# Design review: an antibody Fv against an EthD domain-containing protein

The target is an EthD domain-containing protein from Alphaproteobacteria.

Target sequence: MARFTYTILSRATLGQEEEFIDWYSNQHLGDVLQMPGVVSGRLFRLDFQRVYDLDAPQWTLMTIYELEGDDPEAIINSIKAASGSDSMPMSDALSKAGMIQAAGHLIAASG

Starting Fv: VH: EVQLVQSGAEVKKPGSSVKVSCKASGGTLSESAISWVRQAPGQGLEWMGGIITILGRANYAQKFQGRVTITADESTSTAYMELSSLRSEDTAVYYCARDLPGTPYGFDIFASWGQGTLVTVSS VL: NFMLTQPHSVSESPGKTVTISCTRSSGSISDFYVYWYQQRPGSAPTTVIYRNTRRPSGVPDRFSGSIDSSSNSASLTISGLKTEDEADYYCQSWDSKARAPVFGGGTKLTVL

This is the structural model for those sequences.
Amino acid sequence: MARFTYTILSRATLGQEEEFIDWYSNQHLGDVLQMPGVVSGRLFRLDFQRVYDLDAPQWTLMTIYELEGDDPEAIINSIKAASGSDSMPMSDALSKAGMIQAAGHLIAASG
Amino acid sequence: EVQLVQSGAEVKKPGSSVKVSCKASGGTLSESAISWVRQAPGQGLEWMGGIITILGRANYAQKFQGRVTITADESTSTAYMELSSLRSEDTAVYYCARDLPGTPYGFDIFASWGQGTLVTVSS
Amino acid sequence: NFMLTQPHSVSESPGKTVTISCTRSSGSISDFYVYWYQQRPGSAPTTVIYRNTRRPSGVPDRFSGSIDSSSNSASLTISGLKTEDEADYYCQSWDSKARAPVFGGGTKLTVL
């Protein structure tokens, strides 16, 4: 089974930052951690961002999941399919505008 | 390997409270979730609530909301469950359980279980 | 909210294979991990299957877990049954709306 790091930059709906952080911390992180292929997750309040040569929103949270499986896109698509269903409640405090998602496998590391 | 060691058995009167401890031995509770699960005599497993230790945030089963308080002290690697307004039907073995390694932010993964604490509520 | 339904009891002879079912009443069994716990009389539960199909270190490979989306169920299969396998077995999955794990009612396995 291969390992992948899945990173999300997400933002609150205007004026709902505390609701967004509370929902993500107390509901969403736990839900995603229980989905097949998800091994671990960490949630960060974003302290700094810089984007070159792109018009980018101000993100609120950075989420890092570790995935395990043969196909990270299939795992991510399953998470998306469950989102907003009766199986996985979503919050209006999550803005869908400007969300960044990326997944990759480790090719080098140093200590 | 982390072991969970619970406080000893207790005999309580109806209307009183009990506080059960769960200490991690050979490791830490950092980046773990700790759940409390009880089992009445001859019955199945019943989740009471849990805490994400690094966040200090607890969640409780609706049945126990208002009667149960779950806390953690990371400096001593100990979680606590307090159940108030005890009734005879609260007689059960109370277990703590923690996440499998590598899943530090969940309430539902029970890789390690404490030995259990018998609480008897005698009317 | 949903229930996980298990047979109350199953029995089988040493050396044979048993399958214990765990059927989810609403929502898809495939959306969230299923776990299996063994509890011998007088003992704390121990995990025998995690994340649908994985075995913790020390659990023999004759224990296996599976998911069947068409019947909306999970199964624990124990092959080569031994008398020490006589125990109660519980499945568990996640209820996102309740932010809580849900246990099945338990299955008593008797090895005759």
């Amino acid at each position: 089974m291969a390992r992948f790091t899945y990173t999300i930059l997400s933002r609150a709906t205007l004026g709902q930052e505390e609701e967004f952080i509370d929902w993500y911390s107390n509901q969403h992180l736990g839900d995603v951690l229980q989905m097949p292929g998800v091994v671990s997750g960490r949630l960060f309040r974003l302290d700094f961002q810089r984007v070159y040569d792109l018009d980018a929103p101000q993100w609120t949270l950075m989420t890092i999941y570790e995935l395990e499986g043969d196909d990270p896109e299939a795992i991510i698509n399953s998470i998306k399919a469950a989102s907003g269903s009766d199986s996985m409640p979503m919050s209006d405090a999550l803005s869908k505008a400007g969300m960044i998602q990326a997944a990759g496998h480790l090719i080098a590391a140093s200590g | 390997e982390v072991q969970l060691v619970q406080s000893g058995a207790e005999v309580k009167k109806p209307g009183s409270s009990v506080k059960v401890s769960c200490k991690a031995s050979g490791g830490t509770l950092s980046e773990s979730a700790i759940s409390w699960v009880r089992q009445a005599p001859g019955q199945g497993l019943e989740w009471m609530g849990g805490i994400i230790t690094i966040l200090g945030r607890a969640n409780y089963a609706q049945k126990f909301q208002g009667r149960v308080t779950i806390t953690a002290d990371e400096s001593t690697s100990t979680a606590y469950m307090e159940l108030s307004s005890l009734r005879s039907e609260d007689t059960a073995v109370y277990y703590c359980a923690r996440d499998l390694p590598g899943t530090p932010y969940g309430f539902d993964i029970f890789a390690s279980w404490g030995q259990g604490t018998l609480v008897t509520v005698s009317s | 909210n949903f229930m996980l339904t298990q047979p109350h009891s199953v029995s089988e002879s040493p050396g044979k294979t048993v399958t214990i079912s765990c059927t989810r009443s609403s929502g898809s069994i495939s959306d969230f991990y299923v776990y299996w716990y063994q509890q011998r009389p007088g003992s704390a539960p121990t995990t025998v299957i995690y994340r649908n199909t994985r075995r913790p270190s020390g659990v023999p490979d004759r224990f296996s877990g599976s998911i069947d989306s068409s019947s909306n169920s999970a199964s624990l299969t124990i092959s080569g049954l031994k008398t020490e396998d006589e125990a109660d077995y519980y499945c568990q999955s996640w209820d996102s709306k309740a932010r809580a794990p849900v246990f099945g009612g338990g299955t008593k396995l008797t090895v005759l």

The site comprises a helical stretch from Asn26 to Gln34, the Met35–Val38 loop and the strand that follows, along with a second loop from Asp86 to Pro89. Antibody residues are marked HC (heavy chain) or LC (light chain) and numbered sequentially along each chain. Nothing here is measured in a lab: the structures are predictions, and every outcome is judged from the computed interface.

## Step 1: HC Y105I

With HC Y105I, in CDR-H3, predicted affinity is essentially unchanged, and the starting design remains the baseline. Tyrosine and isoleucine both rest against target Leu29, suggesting that this hydrophobic contact needs neither a ring nor a hydroxyl.

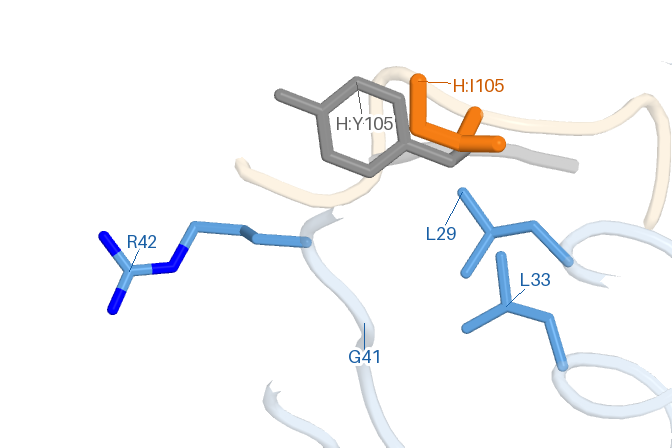
HC Y105I, with the old side chain in gray, the new one in orange, and target Leu29, Leu33, Gly41 and Arg42 in blue. In every panel, a dashed line is a polar contact in that particular model; the description keeps to bonds found in a majority of the models.

## Step 2: LC R51W

LC R51W, in CDR-L2, makes predicted affinity fall sharply and is discarded. LC Arg51 lies against target Val39 and hydrogen-bonds to its backbone. The variant cannot be placed reliably, but a rigid, bulky indole is probably a poor substitute for a long, flexible donor at this strand.

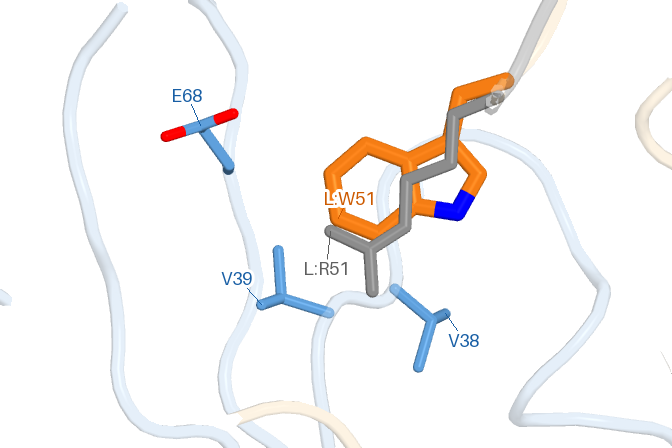
LC R51W overlaid on the baseline pose, beside target Val38, Val39 and Glu68.

## Step 3: LC Y33L

The CDR-L1 mutation LC Y33L is strongly disfavored by the calculation, so tyrosine stays. LC Tyr33 covers target Gln34, Met35 and Pro36, shares a backbone hydrogen bond with Gln34, and bonds to the main chain of Met35, Gly37 and Val38. The variant has no dependable pose. Leucine lacks both the ring and the hydroxyl, and either loss could matter.

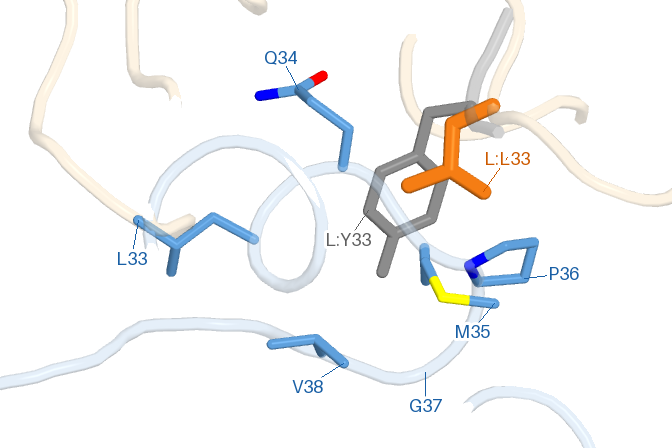
LC Y33L superimposed on the baseline pose, with target Leu33 through Val38.

## Step 4: HC T103V

HC T103V, in CDR-H3, performs on a par with the baseline in silico and is not kept. Threonine only grazes target Val39, and valine likewise brushes target Ser40. Neither small side chain appears to contribute much.

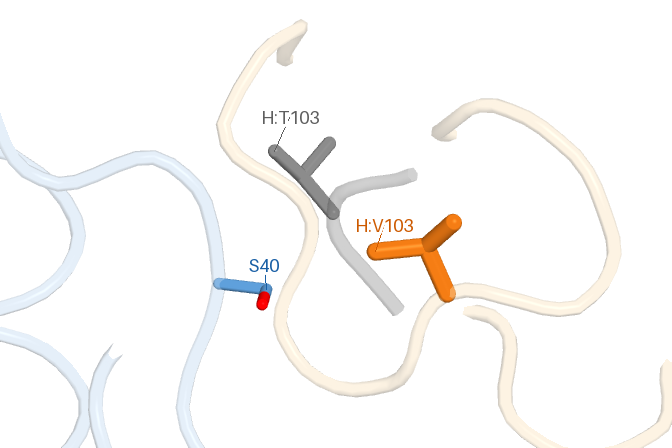
HC T103V near target Ser40, with the old binder laid onto the new pose.

## Step 5: HC D108V

With HC D108V, also in CDR-H3, predicted affinity increases, and the variant becomes the baseline. Aspartate touches target Gln34 and hydrogen-bonds to it, whereas valine keeps only the packing. Elsewhere, LC Lys97 gains contact with target Pro89. Plausibly, the hydrogen bond does not repay the cost of stripping water from a carboxylate, making a nonpolar neighbor the better fit.

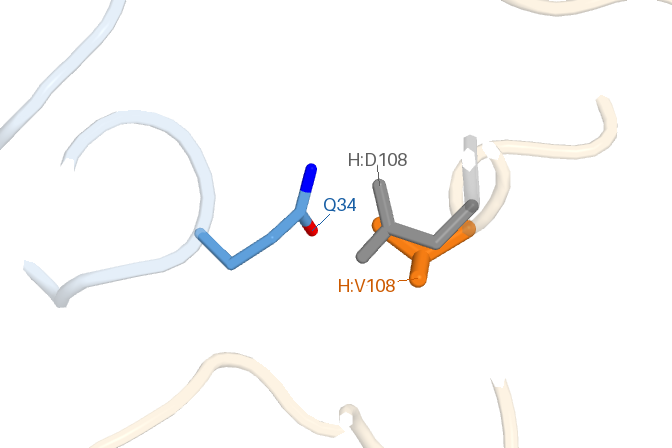
HC D108V beside target Gln34.

## Step 6: HC T103V + LC D31G + LC R54K + LC K97I

The combination HC T103V + LC D31G + LC R54K + LC K97I underperforms in silico, leaving the baseline as it is. HC Val103 now meets target Leu33, and LC Lys54 preserves the salt bridge to target Glu68. However, LC Gly31 gives up a hydrogen bond to target Ser87, and LC Ile97 retains target Pro89 but loses the packing and backbone bond at target Asp86.

LC Ser96 also loses hydrogen bonds to target Gln27 and Asp31. These polar losses may outweigh gains elsewhere, such as a salt bridge from HC Arg57 to target Asp22, but no single mutation can be blamed.

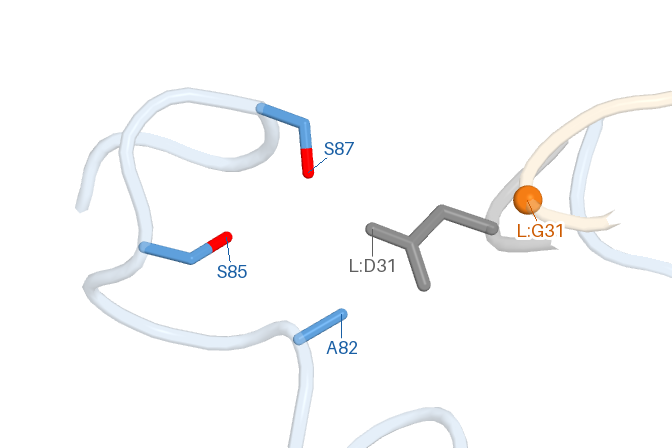
LC D31G with target Ala82, Ser85 and Ser87.

## Step 7: HC T103Y + HC V108I + LC T53D + LC R99Y

Under HC T103Y + HC V108I + LC T53D + LC R99Y, the modelled interface improves, and all four mutations enter the baseline. HC Tyr103 reaches target Arg42, HC Ile108 stays against target Gln34, and LC position 53 makes no consistent contact either way. In CDR-L3, LC Tyr99 gives up arginine's hydrogen bond to target Gln27 but lies across both Gln27 and Gly30, where the lack of a side chain leaves room for a ring.

HC Arg57 gains a bond to the target Asn26 backbone, while a few LC contacts disappear, including the bond from LC Tyr35 to target Gln34. Broader aromatic packing may explain the gain, though the credit belongs to the set.

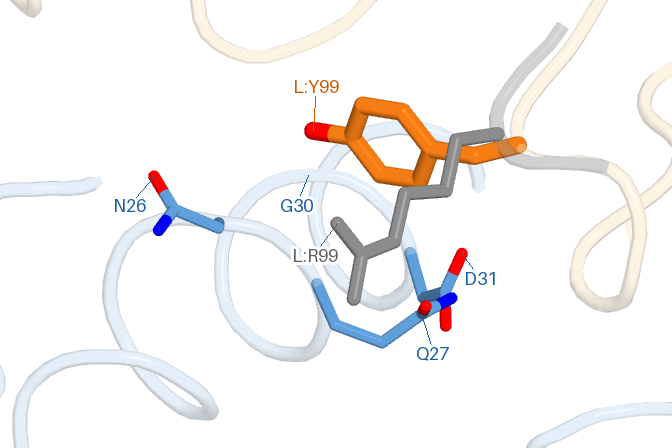
LC R99Y with target Asn26, Gln27, Gly30 and Asp31.

## Step 8: LC A100V

LC A100V, in CDR-L3, causes a large decrease in predicted affinity and is dropped. Alanine has no steady contact with the target and the variant's pose is uncertain, so contacts do not explain the result. A branched side chain might distort the loop.

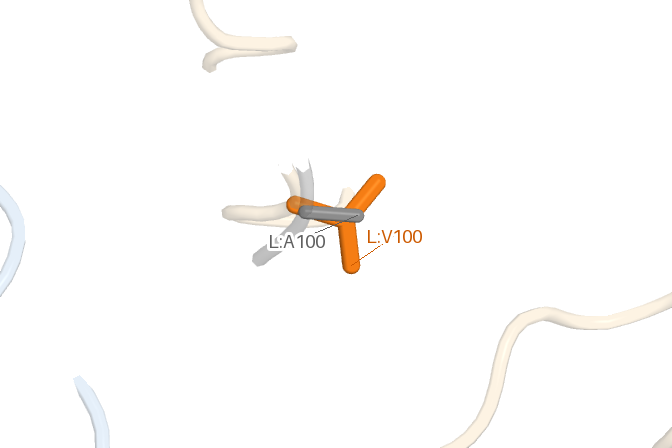
LC A100V overlaid on the baseline pose, with no target residue near enough to draw.

## Step 9: LC Y33F

With LC Y33F, the modelled interface deteriorates severely, and the baseline stands. No reliable pose emerges. Because phenylalanine removes only the hydroxyl, the likely cause is lost hydrogen bonding to the backbone of the target's Met35–Val38 loop.

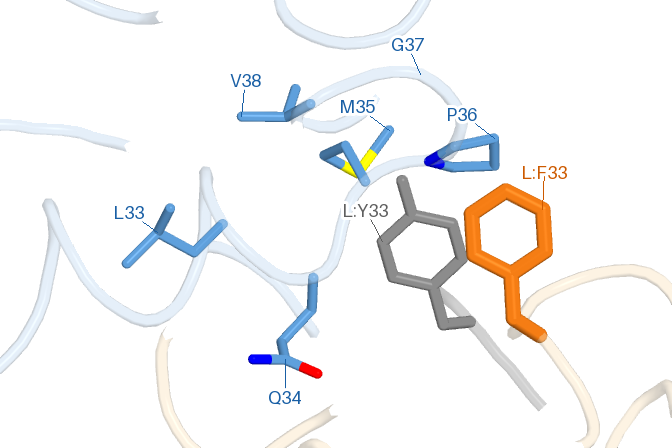
LC Y33F alongside target Leu33 through Val38.

## Step 10: LC Y99A

LC Y99A is disfavored by the calculation and is not carried forward. Tyrosine covers target Gln27 and Gly30, whereas alanine scarcely reaches target Asn26 and Gln27. HC Arg57 also trades its contacts with target Asn26 for a salt bridge to target Asp22. New packing by LC Phe32 and LC Trp94 apparently cannot compensate, which argues for a large side chain here.

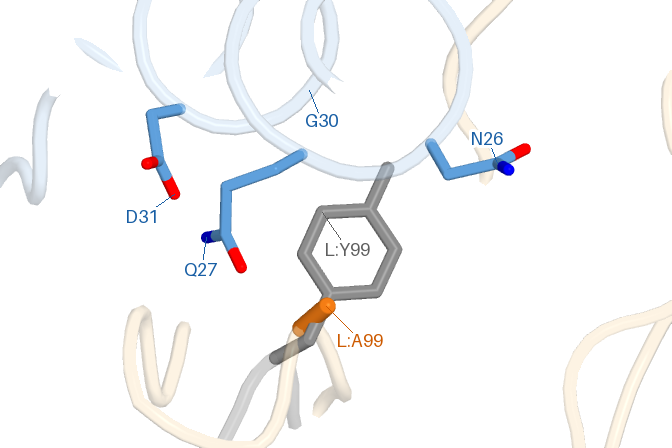
LC Y99A facing target Asn26, Gln27, Gly30 and Asp31.

## Step 11: LC D31I

When LC D31I is introduced in CDR-L1, predicted affinity rises, giving a new baseline. Aspartate's hydrogen bond to target Ser87 gives way to glancing contacts with target Gln34, Met35, Pro36, Ala82 and Ser87. LC Lys97 regains target Pro89, while LC Ser96 loses its bond to the target Ser87 backbone. Such light contacts explain little, but removing a charge beside a partly nonpolar surface may help.

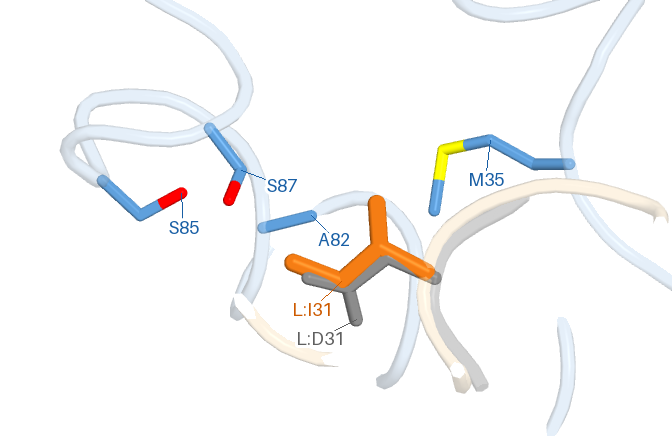
LC D31I among target Met35, Ala82, Ser85 and Ser87.

## Step 12: LC R54K

LC R54K, in CDR-L2, leaves predicted affinity about level, and arginine is retained. In this baseline it leans on target Met1, while lysine only skims target Met1 and Glu68. Either basic residue seems acceptable at this edge of the site.

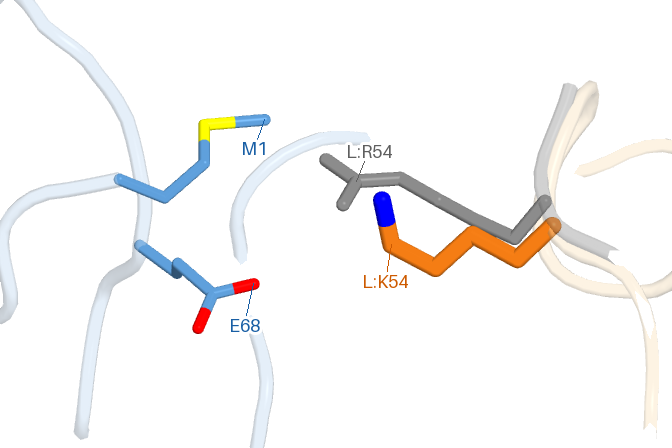
LC R54K near target Met1 and Glu68.

## Step 13: LC F32I

LC F32I, in CDR-L1, underperforms by a wide margin in silico and is set aside. LC Phe32 bridges two parts of the target, touching Gln34 and Met35 on one side and Ser87 and Met88 on the other. The variant's placement is unreliable, but isoleucine probably lacks the reach and flat face that suit the two methionines.

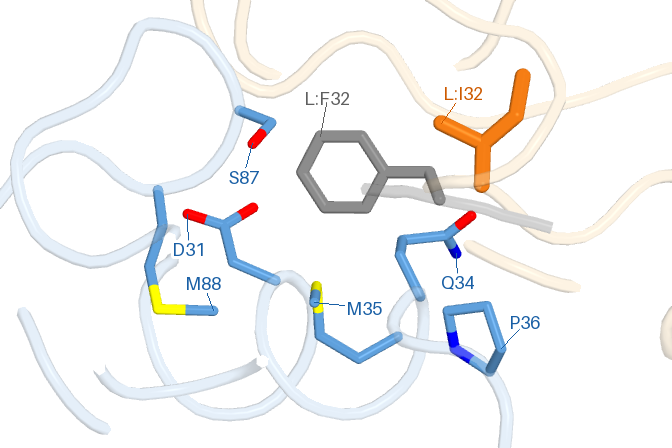
LC F32I with target Asp31, Gln34, Met35, Pro36, Ser87 and Met88.

## Step 14: LC Y33F

With LC Y33F applied to the baseline that now carries LC Ile31, predicted affinity decreases, less steeply than in step 9, and tyrosine is kept. This time the pose is interpretable. Phenylalanine preserves the backbone bond to target Gln34 and the packing on Gln34, Met35 and Pro36, but the bonds to the main chain of target Met35, Gly37 and Val38 vanish. LC Arg51 also stops packing against target Val39. This supports the hydroxyl as an anchor.

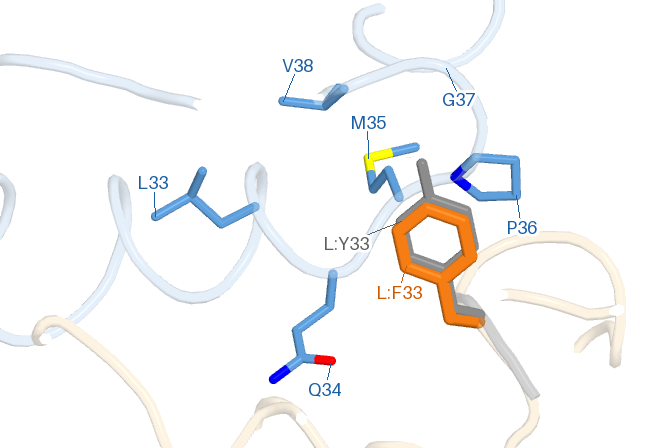
LC Y33F next to target Leu33 through Val38.

## The resulting design

The best design comes from step 11 and carries HC T103Y + HC D108I + LC D31I + LC T53D + LC R99Y. It far outperforms the start in silico, although confidence in its predicted interface is only moderate.

Final Fv: VH: EVQLVQSGAEVKKPGSSVKVSCKASGGTLSESAISWVRQAPGQGLEWMGGIITILGRANYAQKFQGRVTITADESTSTAYMELSSLRSEDTAVYYCARDLPGYPYGFIIFASWGQGTLVTVSS VL: NFMLTQPHSVSESPGKTVTISCTRSSGSISIFYVYWYQQRPGSAPTTVIYRNDRRPSGVPDRFSGSIDSSSNSASLTISGLKTEDEADYYCQSWDSKAYAPVFGGGTKLTVL

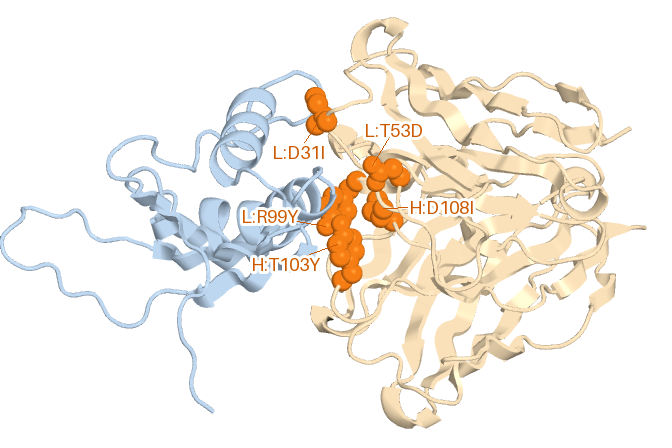
The whole final complex, with the target in pale blue, the binder in pale orange and side chains that differ from the start as orange spheres.

## What this target wants from a binder

The predictions favor an interface built around target Gln34 and the loop and strand beyond it. Three positions appear to carry it: LC Tyr33, whose hydroxyl engages the loop backbone; LC Phe32, whose ring spans target Met35 and Met88; and LC Arg51, which bonds to the backbone of target Val39.

Around that core, the calculation prefers aliphatic residues to aspartate at HC 108 and LC 31, even at the price of a hydrogen bond, and tyrosine to alanine at LC 99, against the helix. HC Tyr103 touches target Leu33 and bonds to its backbone in the final model, though its contribution is never isolated. HC 105 tolerates isoleucine, and LC 54 tolerates lysine.

The predictions argue against removing the LC Tyr33 hydroxyl or the LC Phe32 ring, placing tryptophan at LC 51, or enlarging LC Ala100 to valine, even though that alanine makes no steady contact with the target.